Editing a nanobody against a RelE/ParE family toxin

The target is a type II toxin-antitoxin system RelE/ParE family toxin from Pseudomonadota.

Target sequence: MDLPKTLQSRYISLTLRMKTDGANLGEPHTQPLGGGLFELRLKGAEGIARVFYCTLVGRRIVMLHSFIKKSQKTPPKERRIAETRMKEVKNEH

Starting nanobody, numbered sequentially rather than by an antibody scheme: QVQLVESGGGLVQAGGSLRLSCAASGFTSNIDSMWWYRQAPGKEREWVAAIWWSNGNAWYADSVKGRFTISRDNAKNTVYLQMNSLKPEDTAVYYCNVLPIGRSPTLVAYWGQGTQVTVSA

Nothing here was measured; all structures and outcomes are computed predictions.

1. Is the A50W + L107F mutant predicted to bind less well than the starting parent sequence? Yes, far less well. In the parent, the binder's CDR2 Ala50 rests against Ile12 on a target helix, and CDR3 Leu107 against the target's His93. The mutant cannot be placed reliably. Tryptophan may be too bulky for the space beside Ile12, but either edit could be responsible.

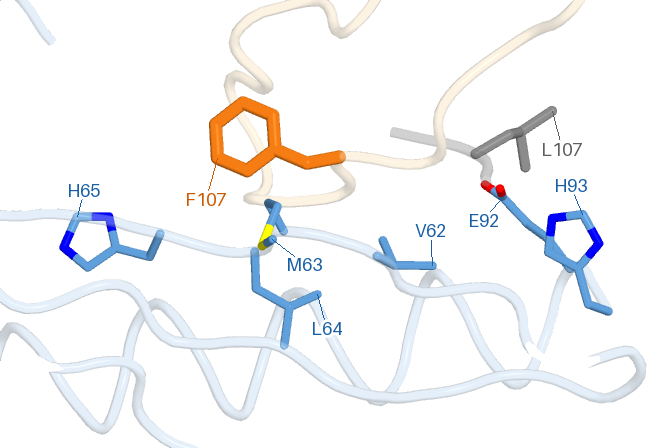
L107F overlaid on the parent's pose near target His65 and His93, with the old side chain gray, the new one orange and target residues blue. Throughout, dashed lines are the polar contacts of just the one model drawn; the description keeps to bonds found in a majority of the models.

2. S33R + N57H would impair predicted recognition of the target: true? True, and severely. The binder's CDR1 Ser33 only grazes target Tyr11 and Ile12, while CDR2 Asn57 lies against target Lys5 and hydrogen-bonds to Gln8. No convincing complex emerges. A long, charged arginine may suit that greasy patch poorly, and histidine may miss the hydrogen bond.

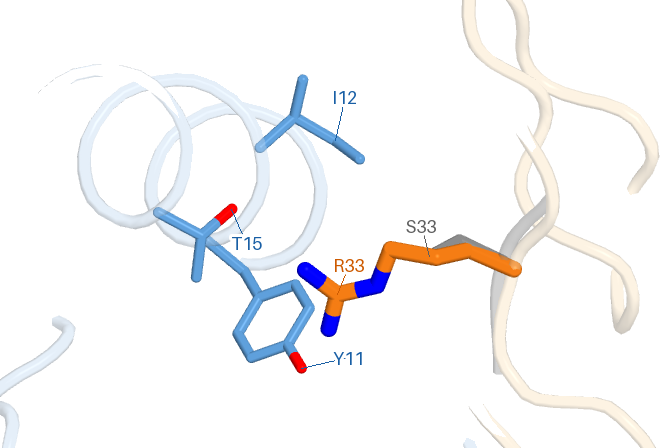
S33R overlaid on the parent's pose, with target Tyr11, Ile12 and Thr15.

3. Is the N57V mutant predicted to be the better binder? No, it is predicted to be worse, and its placement is uncertain. Valine's side chain cannot make the hydrogen bond that Asn57 offers the target's Gln8, which suggests that this position needs a polar group.

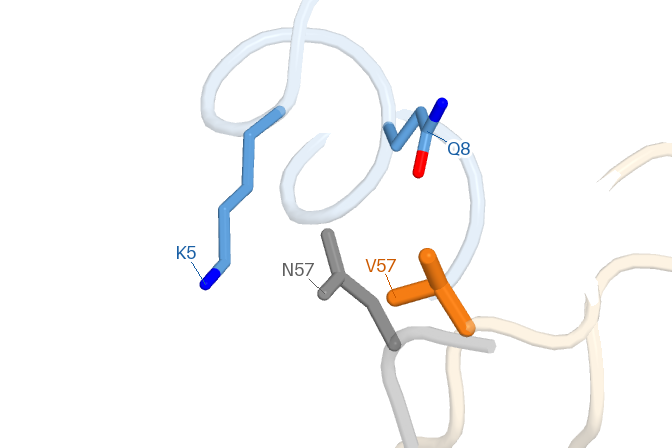
N57V with target Lys5 and Gln8.

4. How should N55G + P105K rank against the parent sequence in predicted binding? Far below it. The binder's CDR2 Asn55 only brushes target Gln8, and CDR3 Pro105 sits against target Glu88. Lysine might seem a good partner for that glutamate, yet the mutant finds no dependable position. Both edits could loosen their loops, and their effects cannot be separated.

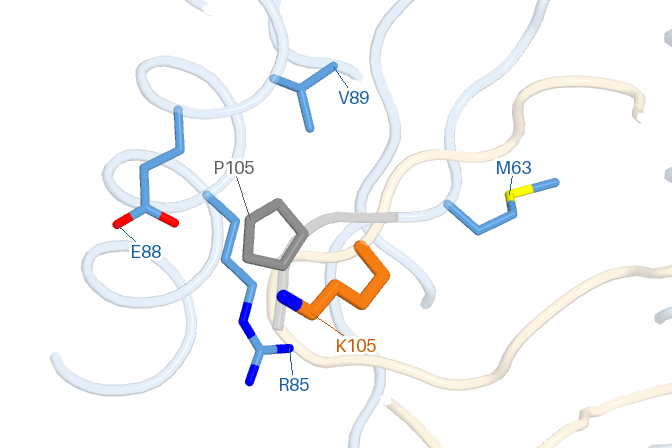
P105K overlaid on the parent's pose, with target Arg85, Glu88 and Val89.

5. Is R103F + P105V positive, negative or null for predicted affinity? Negative, most likely. In CDR3, Arg103 leans on the target's Arg85 and hydrogen-bonds to it through the backbone, while Pro105 meets Glu88. The mutant's position is unresolved. Two hydrophobic replacements may suit this charged helix poorly, or the loop may need its proline.

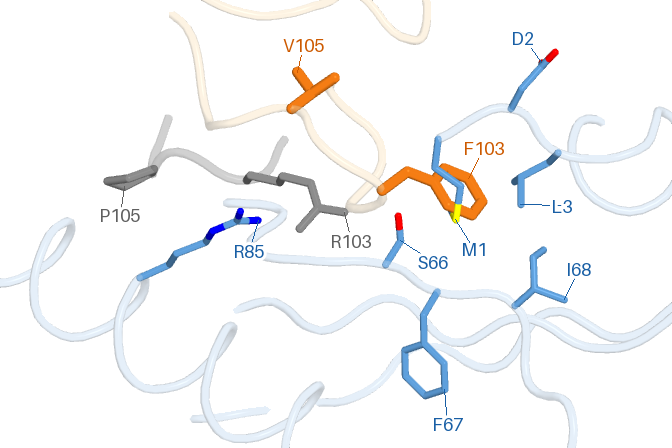
R103F + P105V overlaid on the parent's pose, with target residues including Ser66, Phe67 and Arg85.

6. Does D32N + V108I improve predicted binding? Yes. In CDR1, Asp32 scarcely reached the target's Met1, whereas the neutral Asn32 settles against Tyr11. In CDR3, Val108 touched target Arg60; the larger Ile108 meets Lys19, Arg59 and Ile61 and forms a backbone-to-backbone hydrogen bond with Arg59. The binder shifts, so that its Arg103 gains a salt bridge to Glu88 and contact with Val89, and its Pro105 reaches Leu56. Its Ile101 leaves Tyr11, and Gly102 loses a backbone bond to Arg85. Neither edit can be credited alone, and both enter the parent sequence.

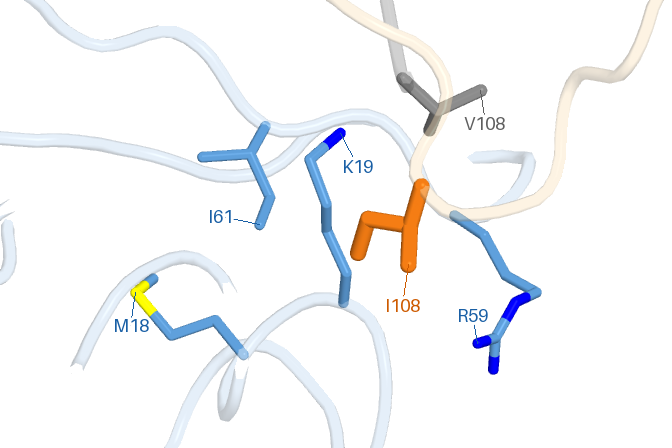
V108I with the old binder overlaid on the new pose, beside target Lys19, Arg59 and Ile61.

7. Is S33L + P105G expected to bind less well than this new parent sequence? Yes, far less well. The binder's Ser33 makes only glancing contact with target Ile12, while Pro105 now nestles against Leu56, Arg60 and His93. The mutant has no trustworthy placement. Leucine adds bulk and glycine removes a rigid ring, but this pair alone cannot show which matters.

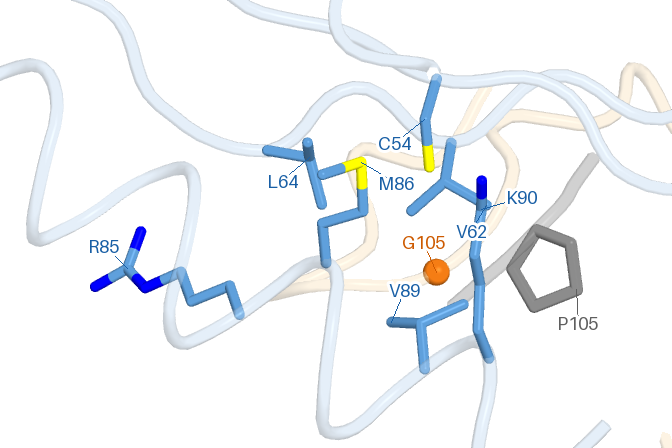
P105G overlaid on the parent's pose, with target Val62, Leu64 and Val89.

8. Would it be true to say that W52G impairs predicted recognition? True, and by a wide margin. The binder's CDR2 Trp52 hydrogen-bonds to target Asp2 and covers Leu3, Gln8, Tyr11 and Ile12. Glycine offers neither the broad ring nor its NH donor, and the model cannot settle on a complex. The tryptophan appears to be an anchor.

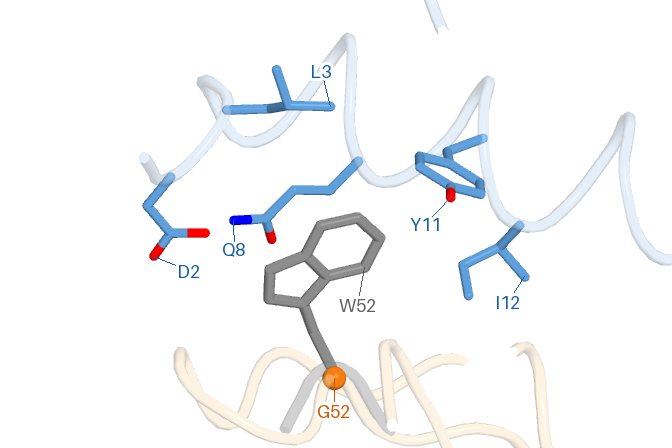
W52G overlaid on the parent's pose, with target Asp2, Leu3, Gln8, Tyr11 and Ile12.

9. Is I101V + G102N predicted to make the better binder? No, a far worse one. In CDR3, Ile101 presses on Met63 in a target strand, and Gly102 pairs with that residue backbone to backbone. The mutant's docking is unreliable. Valine may shorten the hydrophobic contact, or asparagine may disturb a backbone shape that glycine adopts easily.

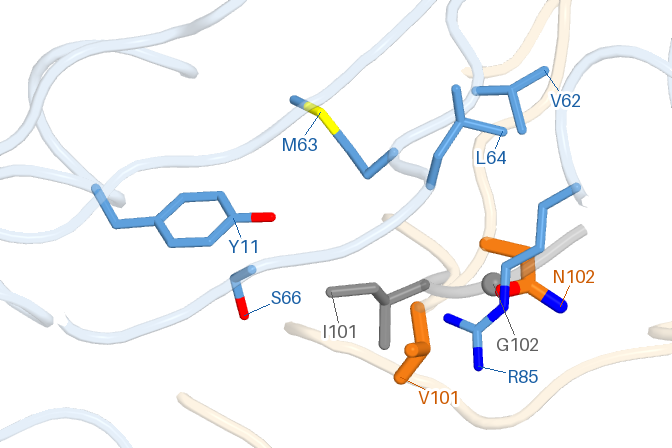
I101V + G102N overlaid on the parent's pose, with target Tyr11, Met63 and Arg85.

10. Where should P105G + T106A rank in predicted binding? Below the parent sequence. The binder's Gly105 keeps none of proline's steady contacts with target Leu56, Arg60 and His93. Thr106 had a backbone hydrogen bond with target Ile61, whereas Ala106 only skims Val62. The binder moves: its Leu107 gains Met63, but Asn32 loses Tyr11, and Leu99 loses Thr15 and Met63. A looser CDR3 may pair less well with the target strand, though the edits share the blame.

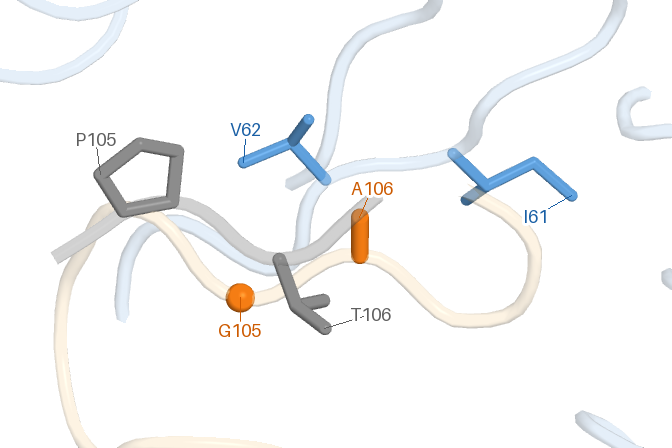
P105G + T106A with the old binder overlaid on the new pose, beside target Ile61 and Val62.

11. Would you rate N57D positive, negative or null for predicted affinity? Negative, most likely. Where the binder's Asn57 touched target Lys5 and hydrogen-bonded to Gln8, Asp57 hardly reaches either, despite the lysine's opposite charge. Binder Arg103 also loses its packing against Arg85. Aspartate, like valine, has no side-chain hydrogen-bond donor, so the amide itself may matter more than polarity alone.

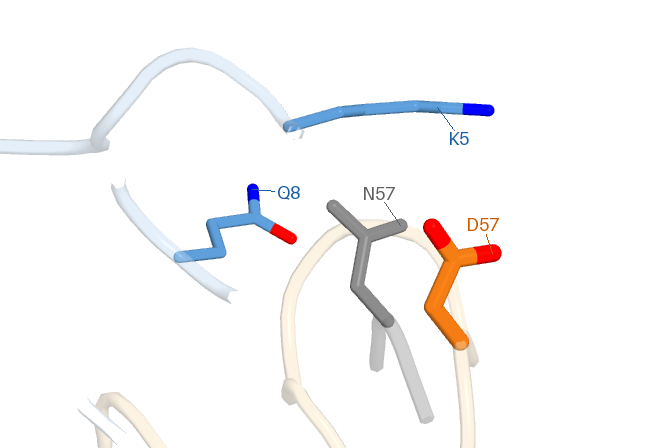
N57D with target Lys5 and Gln8.

12. Does R103N improve predicted binding? No, it makes it worse. The binder's Arg103 sits near the like-charged target Arg85, but it also packs against that residue and Val89 and forms a salt bridge with Glu88. The shorter, neutral Asn103 holds no lasting contact. As the binder shifts, its Tyr37 trades Leu16 for a hydrogen bond to Lys19, Gly102 trades its Met63 bond for one to Arg85, and Ile101 regains Tyr11 while Asn32 loses it. Arginine's reach and salt bridge seem to outweigh the repulsion.

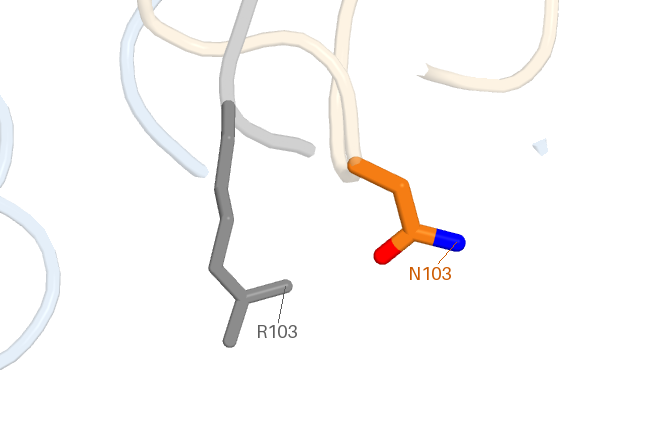
R103N with the old binder overlaid on the new pose, with no target residue near enough to draw.

13. Should we expect the A50R mutant to bind less well than the parent sequence? Yes, far less well. The binder's Ala50 fits against target Ile12, and with arginine there, no clear binding arrangement is found. Both large replacements, tryptophan and arginine, are consistent with a tight space that favors a small side chain, though only arginine is tested alone.

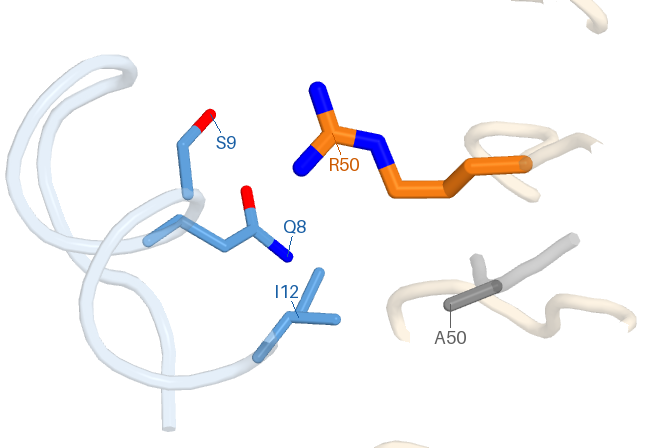
A50R with target Gln8, Ser9 and Ile12.

14. S33L would impair predicted recognition: true? Not true; it improves greatly. The binder's Ser33 was almost out of reach of target Ile12, but Leu33 packs against both Tyr11 and Ile12, and neighboring Asn32 gains a hydrogen bond to Tyr11. Binder Trp35 gives up Ile12 and Asn57 gives up Lys5. Leucine probably fills a hydrophobic gap that serine left open and charged arginine may not suit. Since mutant 7 differs only by P105G, its large loss points to that edit. S33L joins the parent sequence.

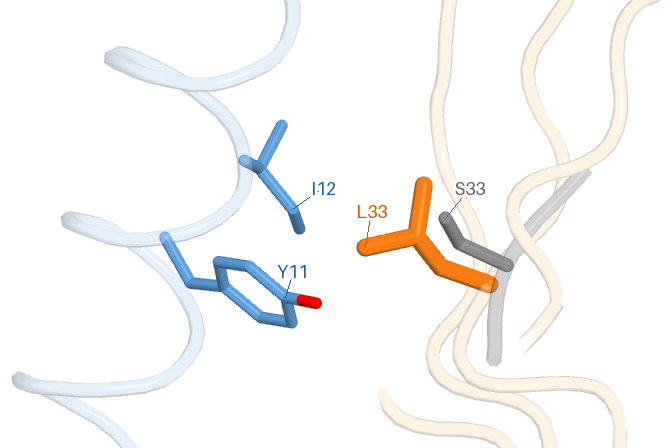
S33L with target Tyr11 and Ile12.

15. Is W52K + P105G predicted to bind better than the updated parent sequence? No, far worse, with no secure placement. The binder's Lys52 could in principle pair with target Asp2, but it lacks tryptophan's flat surface for Leu3, Gln8, Tyr11 and Ile12. Gly105 again removes the ring that meets target Leu56, Arg60 and His93, so the lysine's own cost is unknown.

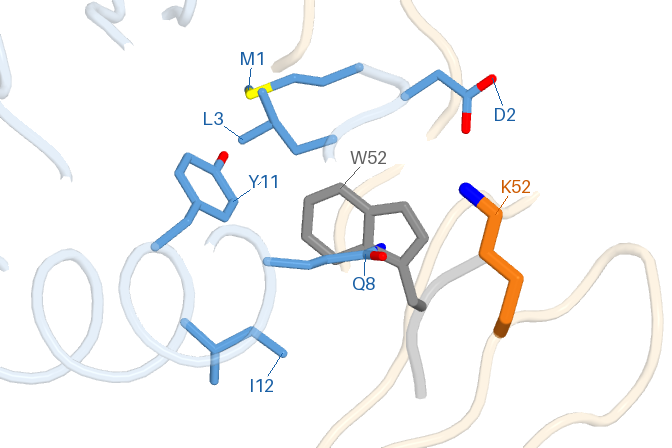
W52K with target Asp2, Leu3, Gln8, Tyr11 and Ile12.

16. How does R103S + P105G rank against the parent sequence in predicted binding? Far below it, and the complex is left undetermined. In the binder's CDR3, serine cannot reproduce Arg103's salt bridge to target Glu88 and is probably too short to reach Arg85 and Val89. Glycine again strips away Pro105's contacts. Either loss could account for the result.

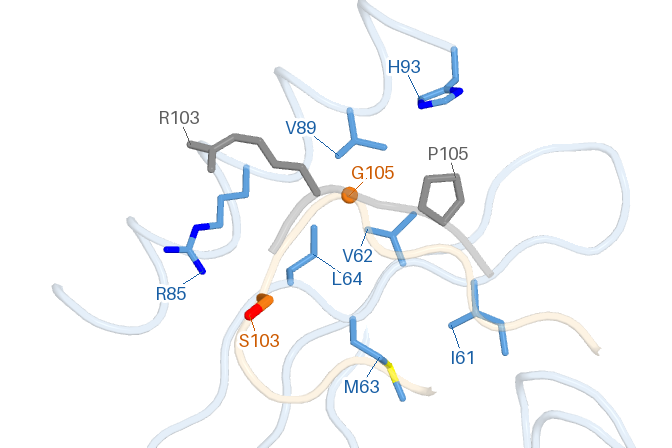
R103S + P105G overlaid on the parent's pose, with target Met63, Arg85, Val89 and His93.

The best design is mutant 14, which carries D32N + S33L + V108I. It is predicted to bind far better than the starting nanobody, with a confidently modelled interface.

Final sequence: QVQLVESGGGLVQAGGSLRLSCAASGFTSNINLMWWYRQAPGKEREWVAAIWWSNGNAWYADSVKGRFTISRDNAKNTVYLQMNSLKPEDTAVYYCNVLPIGRSPTLIAYWGQGTQVTVSA

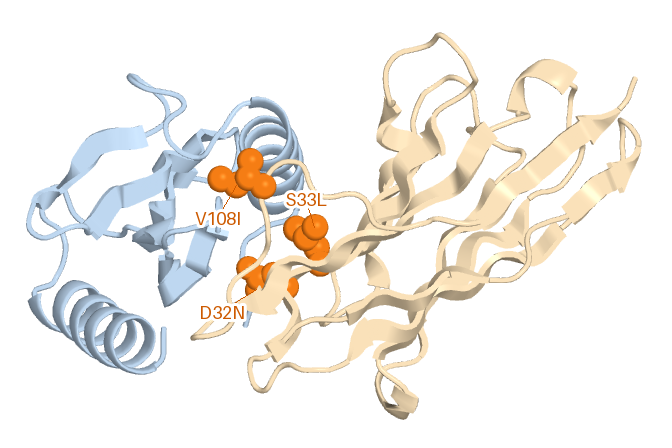
The whole final complex, with the target pale blue, the binder pale orange and side chains that differ from the start as orange spheres.

The predictions favor a binder that covers the target helix around Tyr11 and Ile12 with closely fitted hydrophobic groups: leucine at 33, a small alanine at 50 and tryptophan at 52. Asparagines at binder positions 32 and 57 supply hydrogen bonds to target Tyr11 and Gln8. The binder's Trp35, Tyr37, Trp47 and Trp59 also line this helix, but are untested.

In CDR3, the predictions favor backbone pairing of Gly102, Thr106 and Ile108 with target Met63, Ile61 and Arg59, with Ile101 against Met63, a rigid proline at 105 and a long, positive arginine at 103 to reach Glu88. The evidence for positions 32, 101, 102, 106 and 108 comes only from paired edits. They disfavor bulk at 50, loss of the ring at 52, valine or aspartate at 57, a short neutral residue at 103 and glycine at 105.